Biochemist: The target is a DUF2867 domain-containing protein from Nocardioides gansuensis, with this sequence: MDPALQDPFFRRLREQHPDVEIVMLPPEHTGDPGLPPATVGQCLAAQRHADAVLDAVAGRLGLETSSRIGFWWQQRHPLVRRWVVRTRFEDLGDEQRGDGSVDVLRSLGNLLLELRWDARPTGNQPPELTALAGPVRLVARAAPYAVGLQVVGQPFYLTEPVIAQVAEQGAPA

The starting design is a 71-residue minibinder: SDDDGEVILLLRETKPKPDDPNRTETLRALVIVKNKAQADAFIADAYALGDRHFDVPGYSVEILAERRLAN

Computed backbone of the complex, before any changes:
């Protein structure tokens, strides 16, 4: 049985690249997370900070964000996670005015540099930037008439009870 | 040129568990590609596939490492 065929993402990559060898690795062993356990309060503060970053950026650009999607992104250690909030700037131009996404992405990059973030293009297509401010990362990519963006917070060691408690208390209204 | 050697990629997919949107699972793979040009194409396709799930909480795709094999 080919383990790659059990997962839709890896199955699709195998189909797109039939001459590439894909070797699924066993689950990583649990070890020392290398971080002290985070509190619920620290996690909620990180969630609020990510929203504040998006609010500040959107406010300075005069744009509204779409509905935000937040989640705890697992790192190498299964209990080490970063808070991620994803959203979009939508309706950037139209057929008559053209696609405004790249211009908005450029304005975002310039704003982040003005705000002293370490912002740079990644060289990817479609156009994409990354920016760092301390432990916080912002990633933005052009899409048709939109810019997709996400804010990634610092890593936390989260126990199972803390993850559940944070999800219960931190759900947006 | 030095772009002709095999490339090894360490790829990670993180996705939500079916029954708990607050928990994720991670799958990792080593990917062996004939050369740099094919590695770049594979990476672009991996990111494109990952972007289809931009609106899915807990979903993420990463290239954790890229190593060129000598000779």
């Amino acid at each position: 049985m080919d383990p790659a065929l059990q997962d839709p993402f890896f199955r699709r990559l195998r189909e797109q690249h039939p001459d590439v060898e894909i070797v699924m690795l066993p689950p990583e062993h649990t070890g020392d997370p290398g971080l002290p356990p985070a509190t619920v309060g620290q996690c909620l503060a990180a969630q609020r900070h990510a929203d504040a970053v998006l609010d500040a950026v959107a406010g300075r650009l005069g744009l509204e964000t779409s509905s935000r999607i937040g989640f705890w992104w697992q790192q190498r250690h299964p209990l080490v996670r970063r808070w991620v909030v994803r959203t979009r700037f939508e309706d950037l131009g139209d057929e008559q005015r053209g696609d405004g996404s790249v211009d908005v992405l450029r304005s975002l990059g310039n704003l982040l540099l003005e705000l002293r973030w370490d912002a740079r293009p990644t060289g990817n297509q479609p156009p994409e930037l990354t920016a760092l401010a301390g432990p916080v990362r912002l990633v933005a990519r052009a899409a048709p008439y939109a810019v997709g963006l996400q804010v990634v917070g610092q890593p936390f060691y989260l126990t199972e009870p803390v993850i559940a408690q944070v999800a219960e208390q931190g759900a947006p209204a | 040129s030095d772009d002709d050697g095999e490339v090894i990629l360490l790829l990670r997919e993180t996705k939500p568990k079916p029954d708990d949107p607050n928990r994720t699972e991670t799958l990792r793979a080593l990917v062996i590609v004939k050369n740099k040009a094919q590695a770049d194409a594979f990476i672009a396709d991996a990111y494109a596939l990952g972007d289809r799930h931009f609106d899915v909480p807990g979903y993420s795709v990463e290239i954790l490492a890229e190593r060129r094999l000598a000779n």

Where does it sit?

Structural biologist: Its second strand pairs with the target strand from Glu21 to Leu25. It also covers the target helix bearing Phe9, Phe10 and Leu13, and reaches a sheet around target Trp73 and Arg86. Every structure and binding outcome here is computed, not measured.

Biochemist: The first trial puts lysine in place of the binder's Glu13 and isoleucine in place of its Glu62. What happens?

Structural biologist: Predicted binding is unchanged. Lys13 turns a repulsion with target Asp7 into a salt bridge but loses target Phe10, perhaps an even trade. Position 62 still meets target Trp73. The start remains the working design.

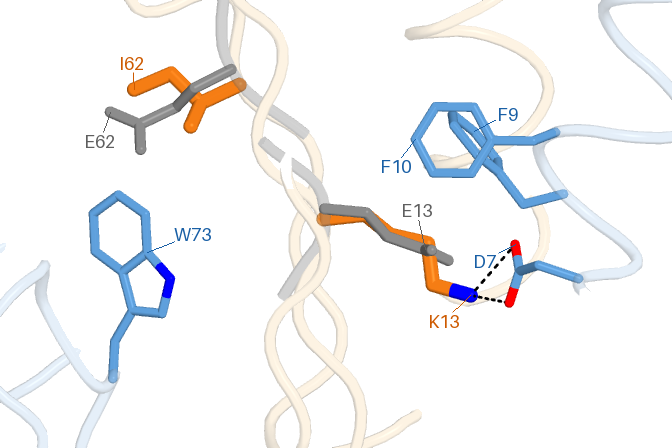
Binder Lys13 and Ile62 near target Asp7, Phe9, Phe10 and Trp73, with old side chains gray, new ones orange and target residues blue. In every panel, a dashed line is a polar contact in that particular model; a bond that most other predictions lack is treated as absent in the text.

Biochemist: What about histidine in place of both Arg12 and Leu49, asparagine in place of Thr24 and tyrosine in place of Val61?

Structural biologist: Expected affinity stays about level. On the binder's helix, His49 keeps leucine's contacts and adds a hydrogen bond to target Gln16, while Tyr61 loses target Phe9.

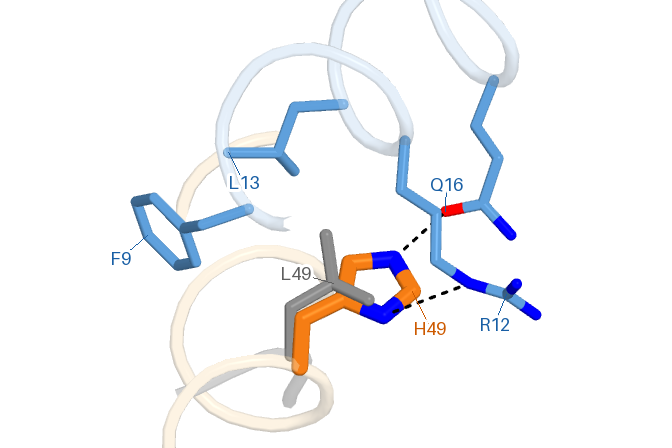
Binder His49 with target Phe9, Arg12, Leu13 and Gln16.

Biochemist: And tryptophan in place of both Leu30 and Phe42?

Structural biologist: Predicted binding is again unchanged. Trp30 preserves the strand pairing, and Trp42 keeps most of phenylalanine's contacts, losing target Ile22. Both positions seem to tolerate bulk.

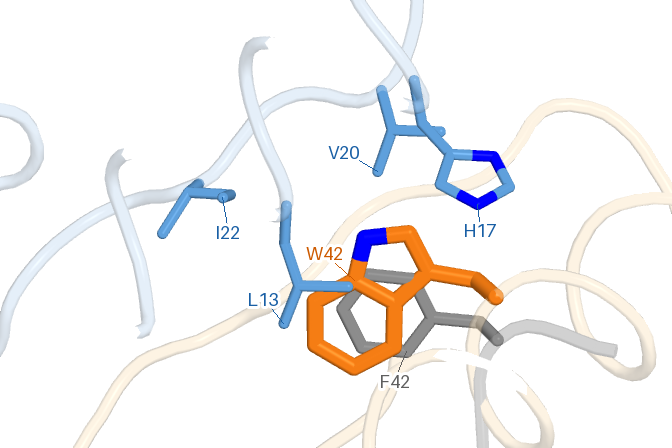
Binder Trp42 with target Leu13, His17, Val20 and Ile22.

Biochemist: Proline in place of Phe54, with aspartate in place of Glu62?

Structural biologist: Modelled affinity holds steady. The binder's loop loses its packing around target Arg86 and Arg88, and Asp62 only grazes target Trp73. The contacts don't explain this tolerance.

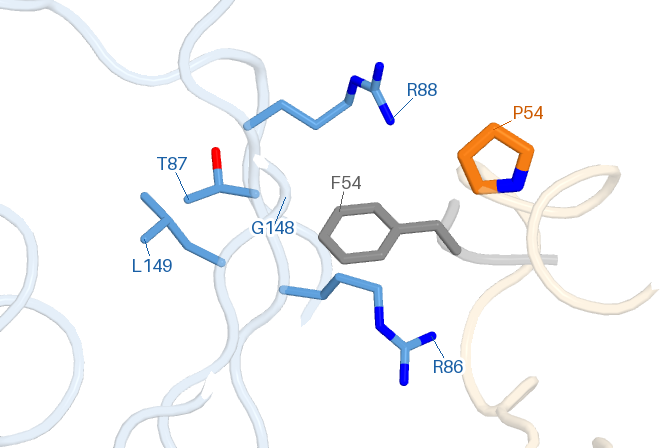
Binder Pro54 with target Arg86, Thr87, Arg88 and Gly148.

Biochemist: How about leucine in place of both Asp2 and Ile32, glycine in place of Ser60 and proline in place of Ala70?

Structural biologist: Predicted binding is improved, and all four replacements enter the working design. The reason is unclear: Leu32 keeps the backbone bond to target Glu21, Gly60 loses a hydrogen bond to target Trp73, and the other two make no lasting contact.

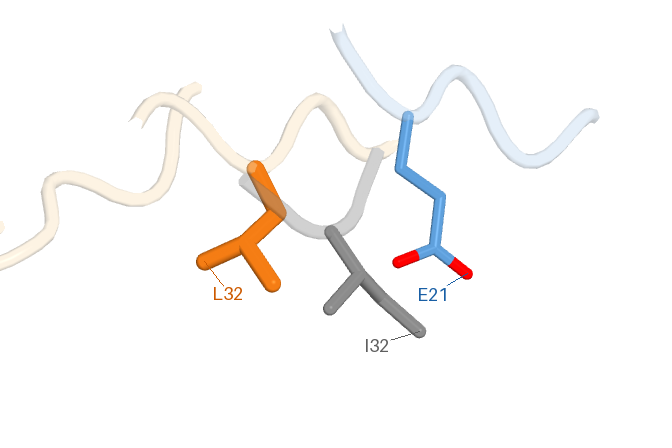
Binder Leu32 with target Glu21.

Biochemist: Next is isoleucine in place of Thr14, methionine in place of Leu27, tyrosine in place of Leu49 and leucine in place of Phe54.

Structural biologist: Predicted binding is weaker. Ile14 and Met27 add packing, but Tyr49 loses target Leu13 and Leu54 covers less of the sheet. Since proline is tolerated at 54, tyrosine's fit against the target helix is a likelier problem.

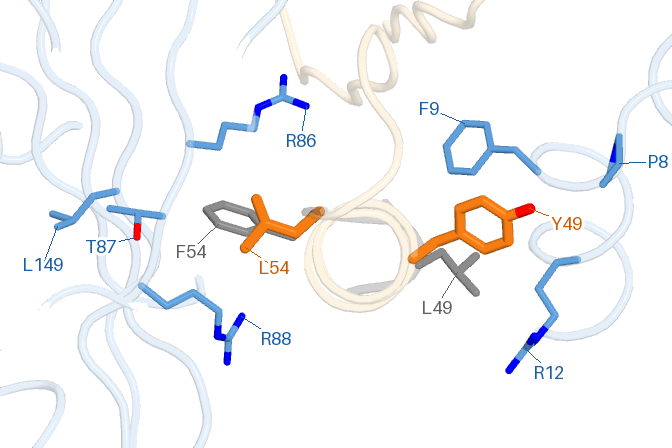
Binder Leu54 and Tyr49 with target Phe9, Arg12, Arg86 and Arg88.

Biochemist: Isoleucine in place of Glu13, valine in place of Leu27, glutamate in place of Phe42 and leucine in place of Ala46?

Structural biologist: That is expected to reduce affinity. Glu42 hydrogen-bonds to target His17 but abandons target Leu13, Val20 and Ile22, a hydrophobic patch that probably suits a charge poorly. The shorter Val27 also loses packing.

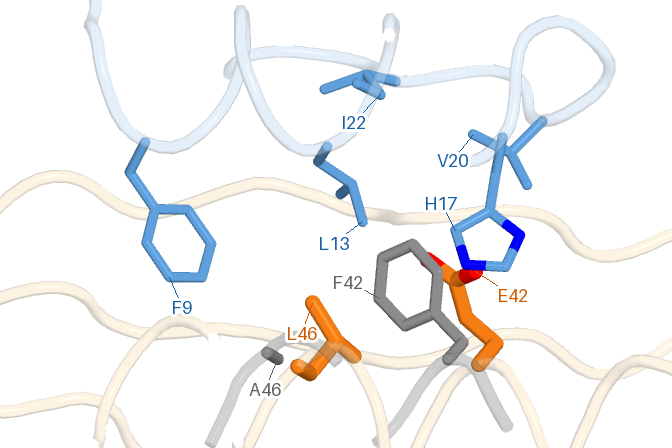
Binder Glu42 and Leu46 with target Phe9, Leu13, His17, Val20 and Ile22.

Biochemist: What of leucine in place of Arg28, tyrosine in place of Asp51, methionine in place of Pro57 and aspartate in place of Gly60?

Structural biologist: Predicted binding is greatly reduced. Leu28 keeps the strand pairing but loses arginine's bonds to target Pro26 and Glu28, and Tyr51 loses the salt bridge to target Arg141. A new bridge from Asp60 to target Arg86 apparently cannot compensate.

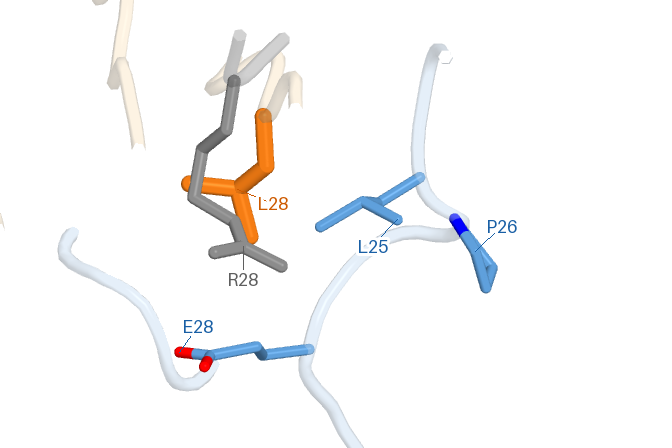
Binder Leu28 with target Leu25, Pro26 and Glu28.

Biochemist: Arginine in place of both Glu13 and Leu30, valine in place of Ala29 and glutamate in place of Gly60?

Structural biologist: Predicted binding is much weaker. The binder shifts, and Val29 trades target Met24 for Ile22 and Val23. Crowding at the paired strands may outweigh Arg13's salt bridge to target Asp7.

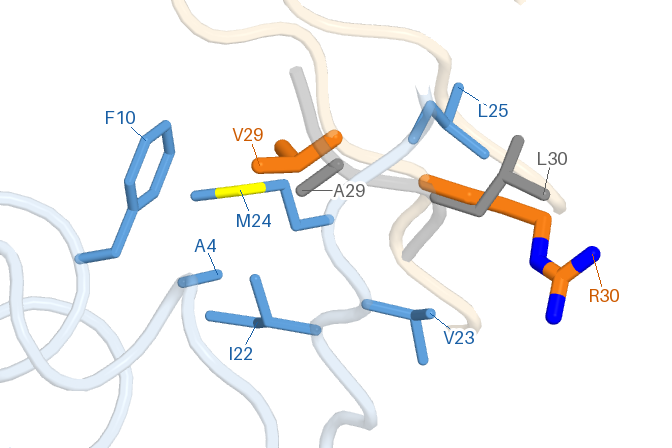
Binder Val29 and Arg30 with target Phe10 and Ile22 to Leu25, the old binder overlaid on the new pose.

Biochemist: Then asparagine in place of Leu11, isoleucine in place of both Thr14 and Ala41, and tyrosine in place of Arg23?

Structural biologist: Expected affinity falls sharply. The binder moves, and its positions 11 and 13 both lose target Phe9 and Phe10. Polar asparagine probably suits those rings poorly; the other replaced residues have little contact to lose.

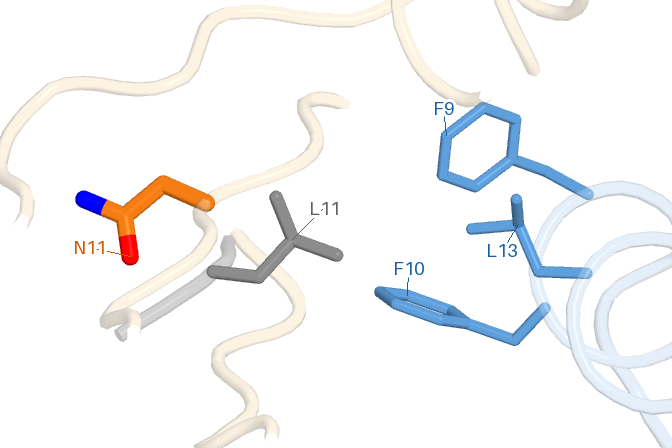
Binder Asn11 with target Phe9, Phe10 and Leu13.

Biochemist: Phenylalanine in place of Glu13, leucine in place of Lys15, and glutamate in place of both Arg28 and Val56?

Structural biologist: This trial is expected to reduce affinity greatly. Salt bridges to target Asp7 and Glu28 disappear, as does binder Leu11's aromatic packing. The binder's new Glu28 pairs with target Arg76 instead, seemingly too little in return.

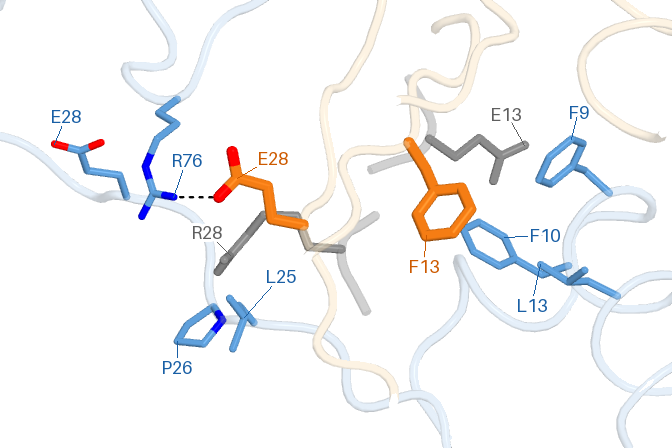
Binder Glu28 and Phe13 with target Phe9, Phe10, Leu25, Glu28 and Arg76.

Biochemist: And aspartate in place of Thr24, histidine in place of Arg28, tyrosine in place of Asp45 and phenylalanine in place of Ala46?

Structural biologist: Predicted binding is far weaker. His28 lacks the bonds to target Pro26 and Glu28, and Asp24 loses the one to target Gln74. Phe46 meets target Phe9 rather than Leu13, possibly disturbing the helix packing.

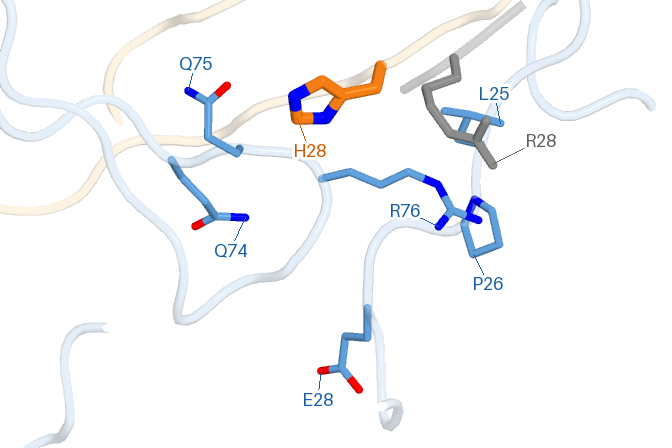
Binder His28 with target Leu25, Pro26, Glu28 and Arg76.

Biochemist: Serine in place of Thr24, isoleucine in place of both Ala29 and Ala46, and leucine in place of Pro57?

Structural biologist: Predicted binding drops steeply, and no reliable complex emerges. In the working design both alanines lie against hydrophobic target residues, so isoleucine may not fit.

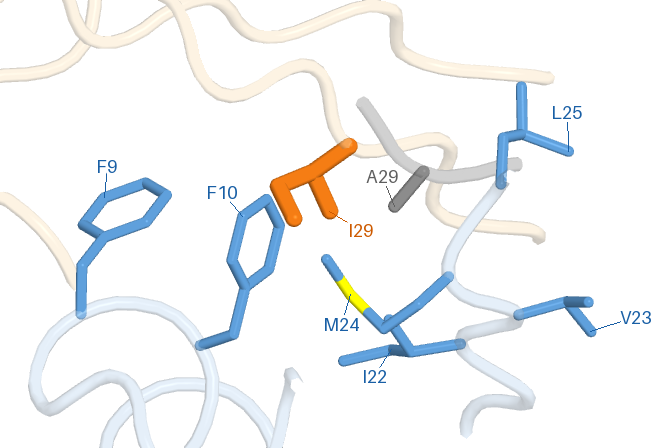
Binder Ile29, overlaid on the earlier pose, with target Phe10, Ile22 and Met24.

Biochemist: What about lysine in place of Glu13, Arg28 and Leu30, with isoleucine in place of Thr24?

Structural biologist: Modelled affinity is much reduced. Lys28 retains the salt bridge to target Glu28 but not the bond to target Pro26. The binder shifts, also losing bonds to target Gln74 and Arg141, so the cause may be shared.

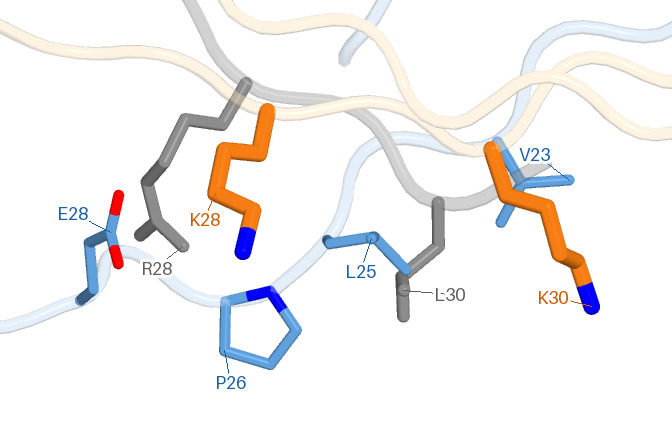
Binder Lys28 and Lys30 with target Val23, Leu25, Pro26 and Glu28.

Biochemist: Phenylalanine in place of both Arg28 and Val61, glycine in place of Phe42 and aspartate in place of Glu62?

Structural biologist: Predicted binding is far weaker, and the binder cannot be placed with confidence. Removing both Arg28's polar bonds and Phe42's hydrophobic packing is a plausible cause.

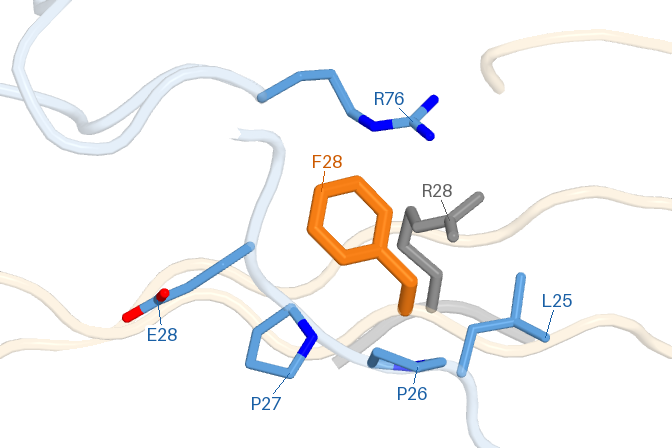
Binder Phe28 with target Leu25, Pro26, Glu28 and Arg76.

Biochemist: Serine in place of Val31, valine in place of Ala46, leucine in place of Tyr59 and arginine in place of Glu62?

Structural biologist: A large loss of affinity is expected, with no dependable structure to inspect. Serine may forfeit Val31's packing against target Ile22, and Val46 may crowd target Leu13.

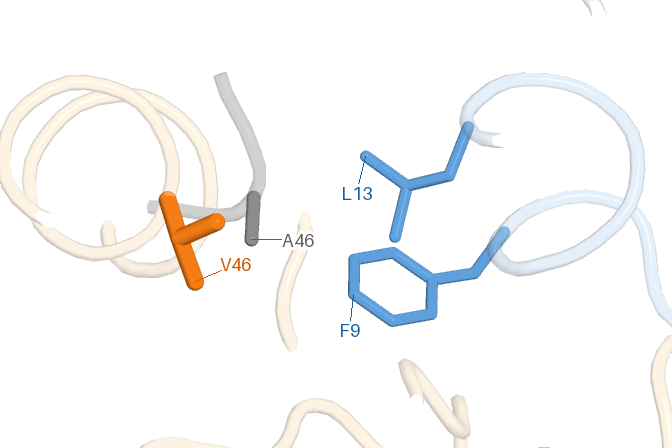
Binder Val46, overlaid on the earlier pose, with target Phe9 and Leu13.

Biochemist: Glutamine in place of Thr14, with isoleucine in place of Glu66?

Structural biologist: This is expected to enhance affinity, and both replacements are kept. Where threonine only brushes target Trp73, the longer Gln14 rests against it and hydrogen-bonds to target Gln74's backbone. Binder Arg12 gains a bond to that backbone too. Ile66 merely skims target Asn124, so glutamine seems the likelier contributor, though neither appears alone.

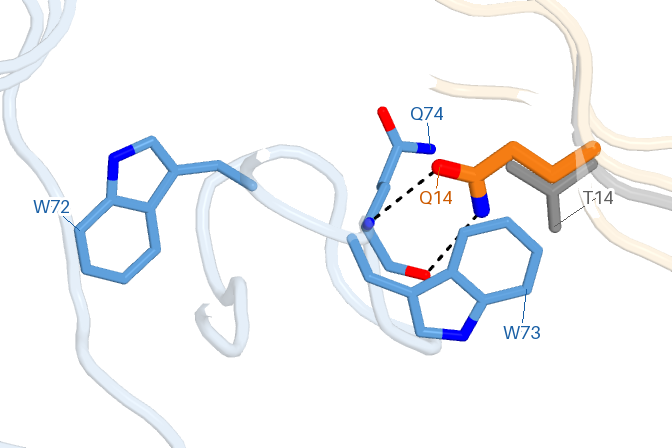
Binder Gln14 with target Trp72, Trp73 and Gln74.

Biochemist: Which design is best overall?

Structural biologist: That one, carrying Leu2, Gln14, Leu32, Gly60, Ile66 and Pro70. Its predicted binding is far stronger than the starting design's, and its sequence is: SLDDGEVILLLREQKPKPDDPNRTETLRALVLVKNKAQADAFIADAYALGDRHFDVPGYGVEILAIRRLPN

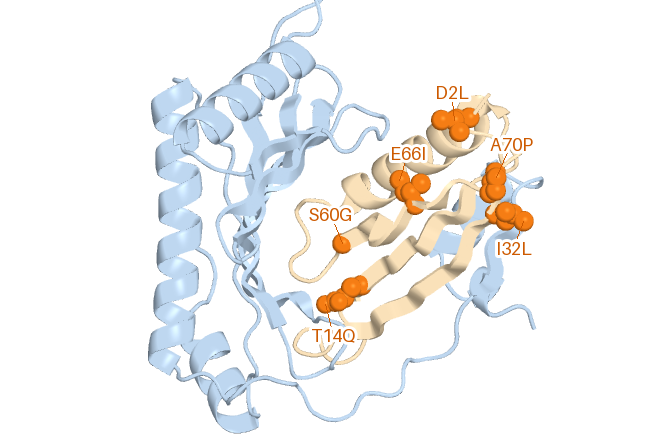
The final complex, with the target pale blue, the binder pale orange and side chains that differ from the start as orange spheres.

Biochemist: So what does this target want from a binder?

Structural biologist: The predictions favor a strand whose backbone pairs with the target's through binder positions 28, 30 and 32, with arginine at 28 reaching target Pro26 and Glu28. They favor hydrophobic cover for the target helix, from leucine at 11 and an aromatic at 42, alongside small alanines at 29 and 46. At the edges, they support glutamine at 14 near target Gln74, and keeping the salt bridges from binder Lys15 and Asp51.

They disfavor replacing Arg28, enlarging either alanine, or making binder positions 11, 31 or 42 polar. Because the replacements come in groups, each preference is an inference, firmest where it recurs, as at 28 and 46.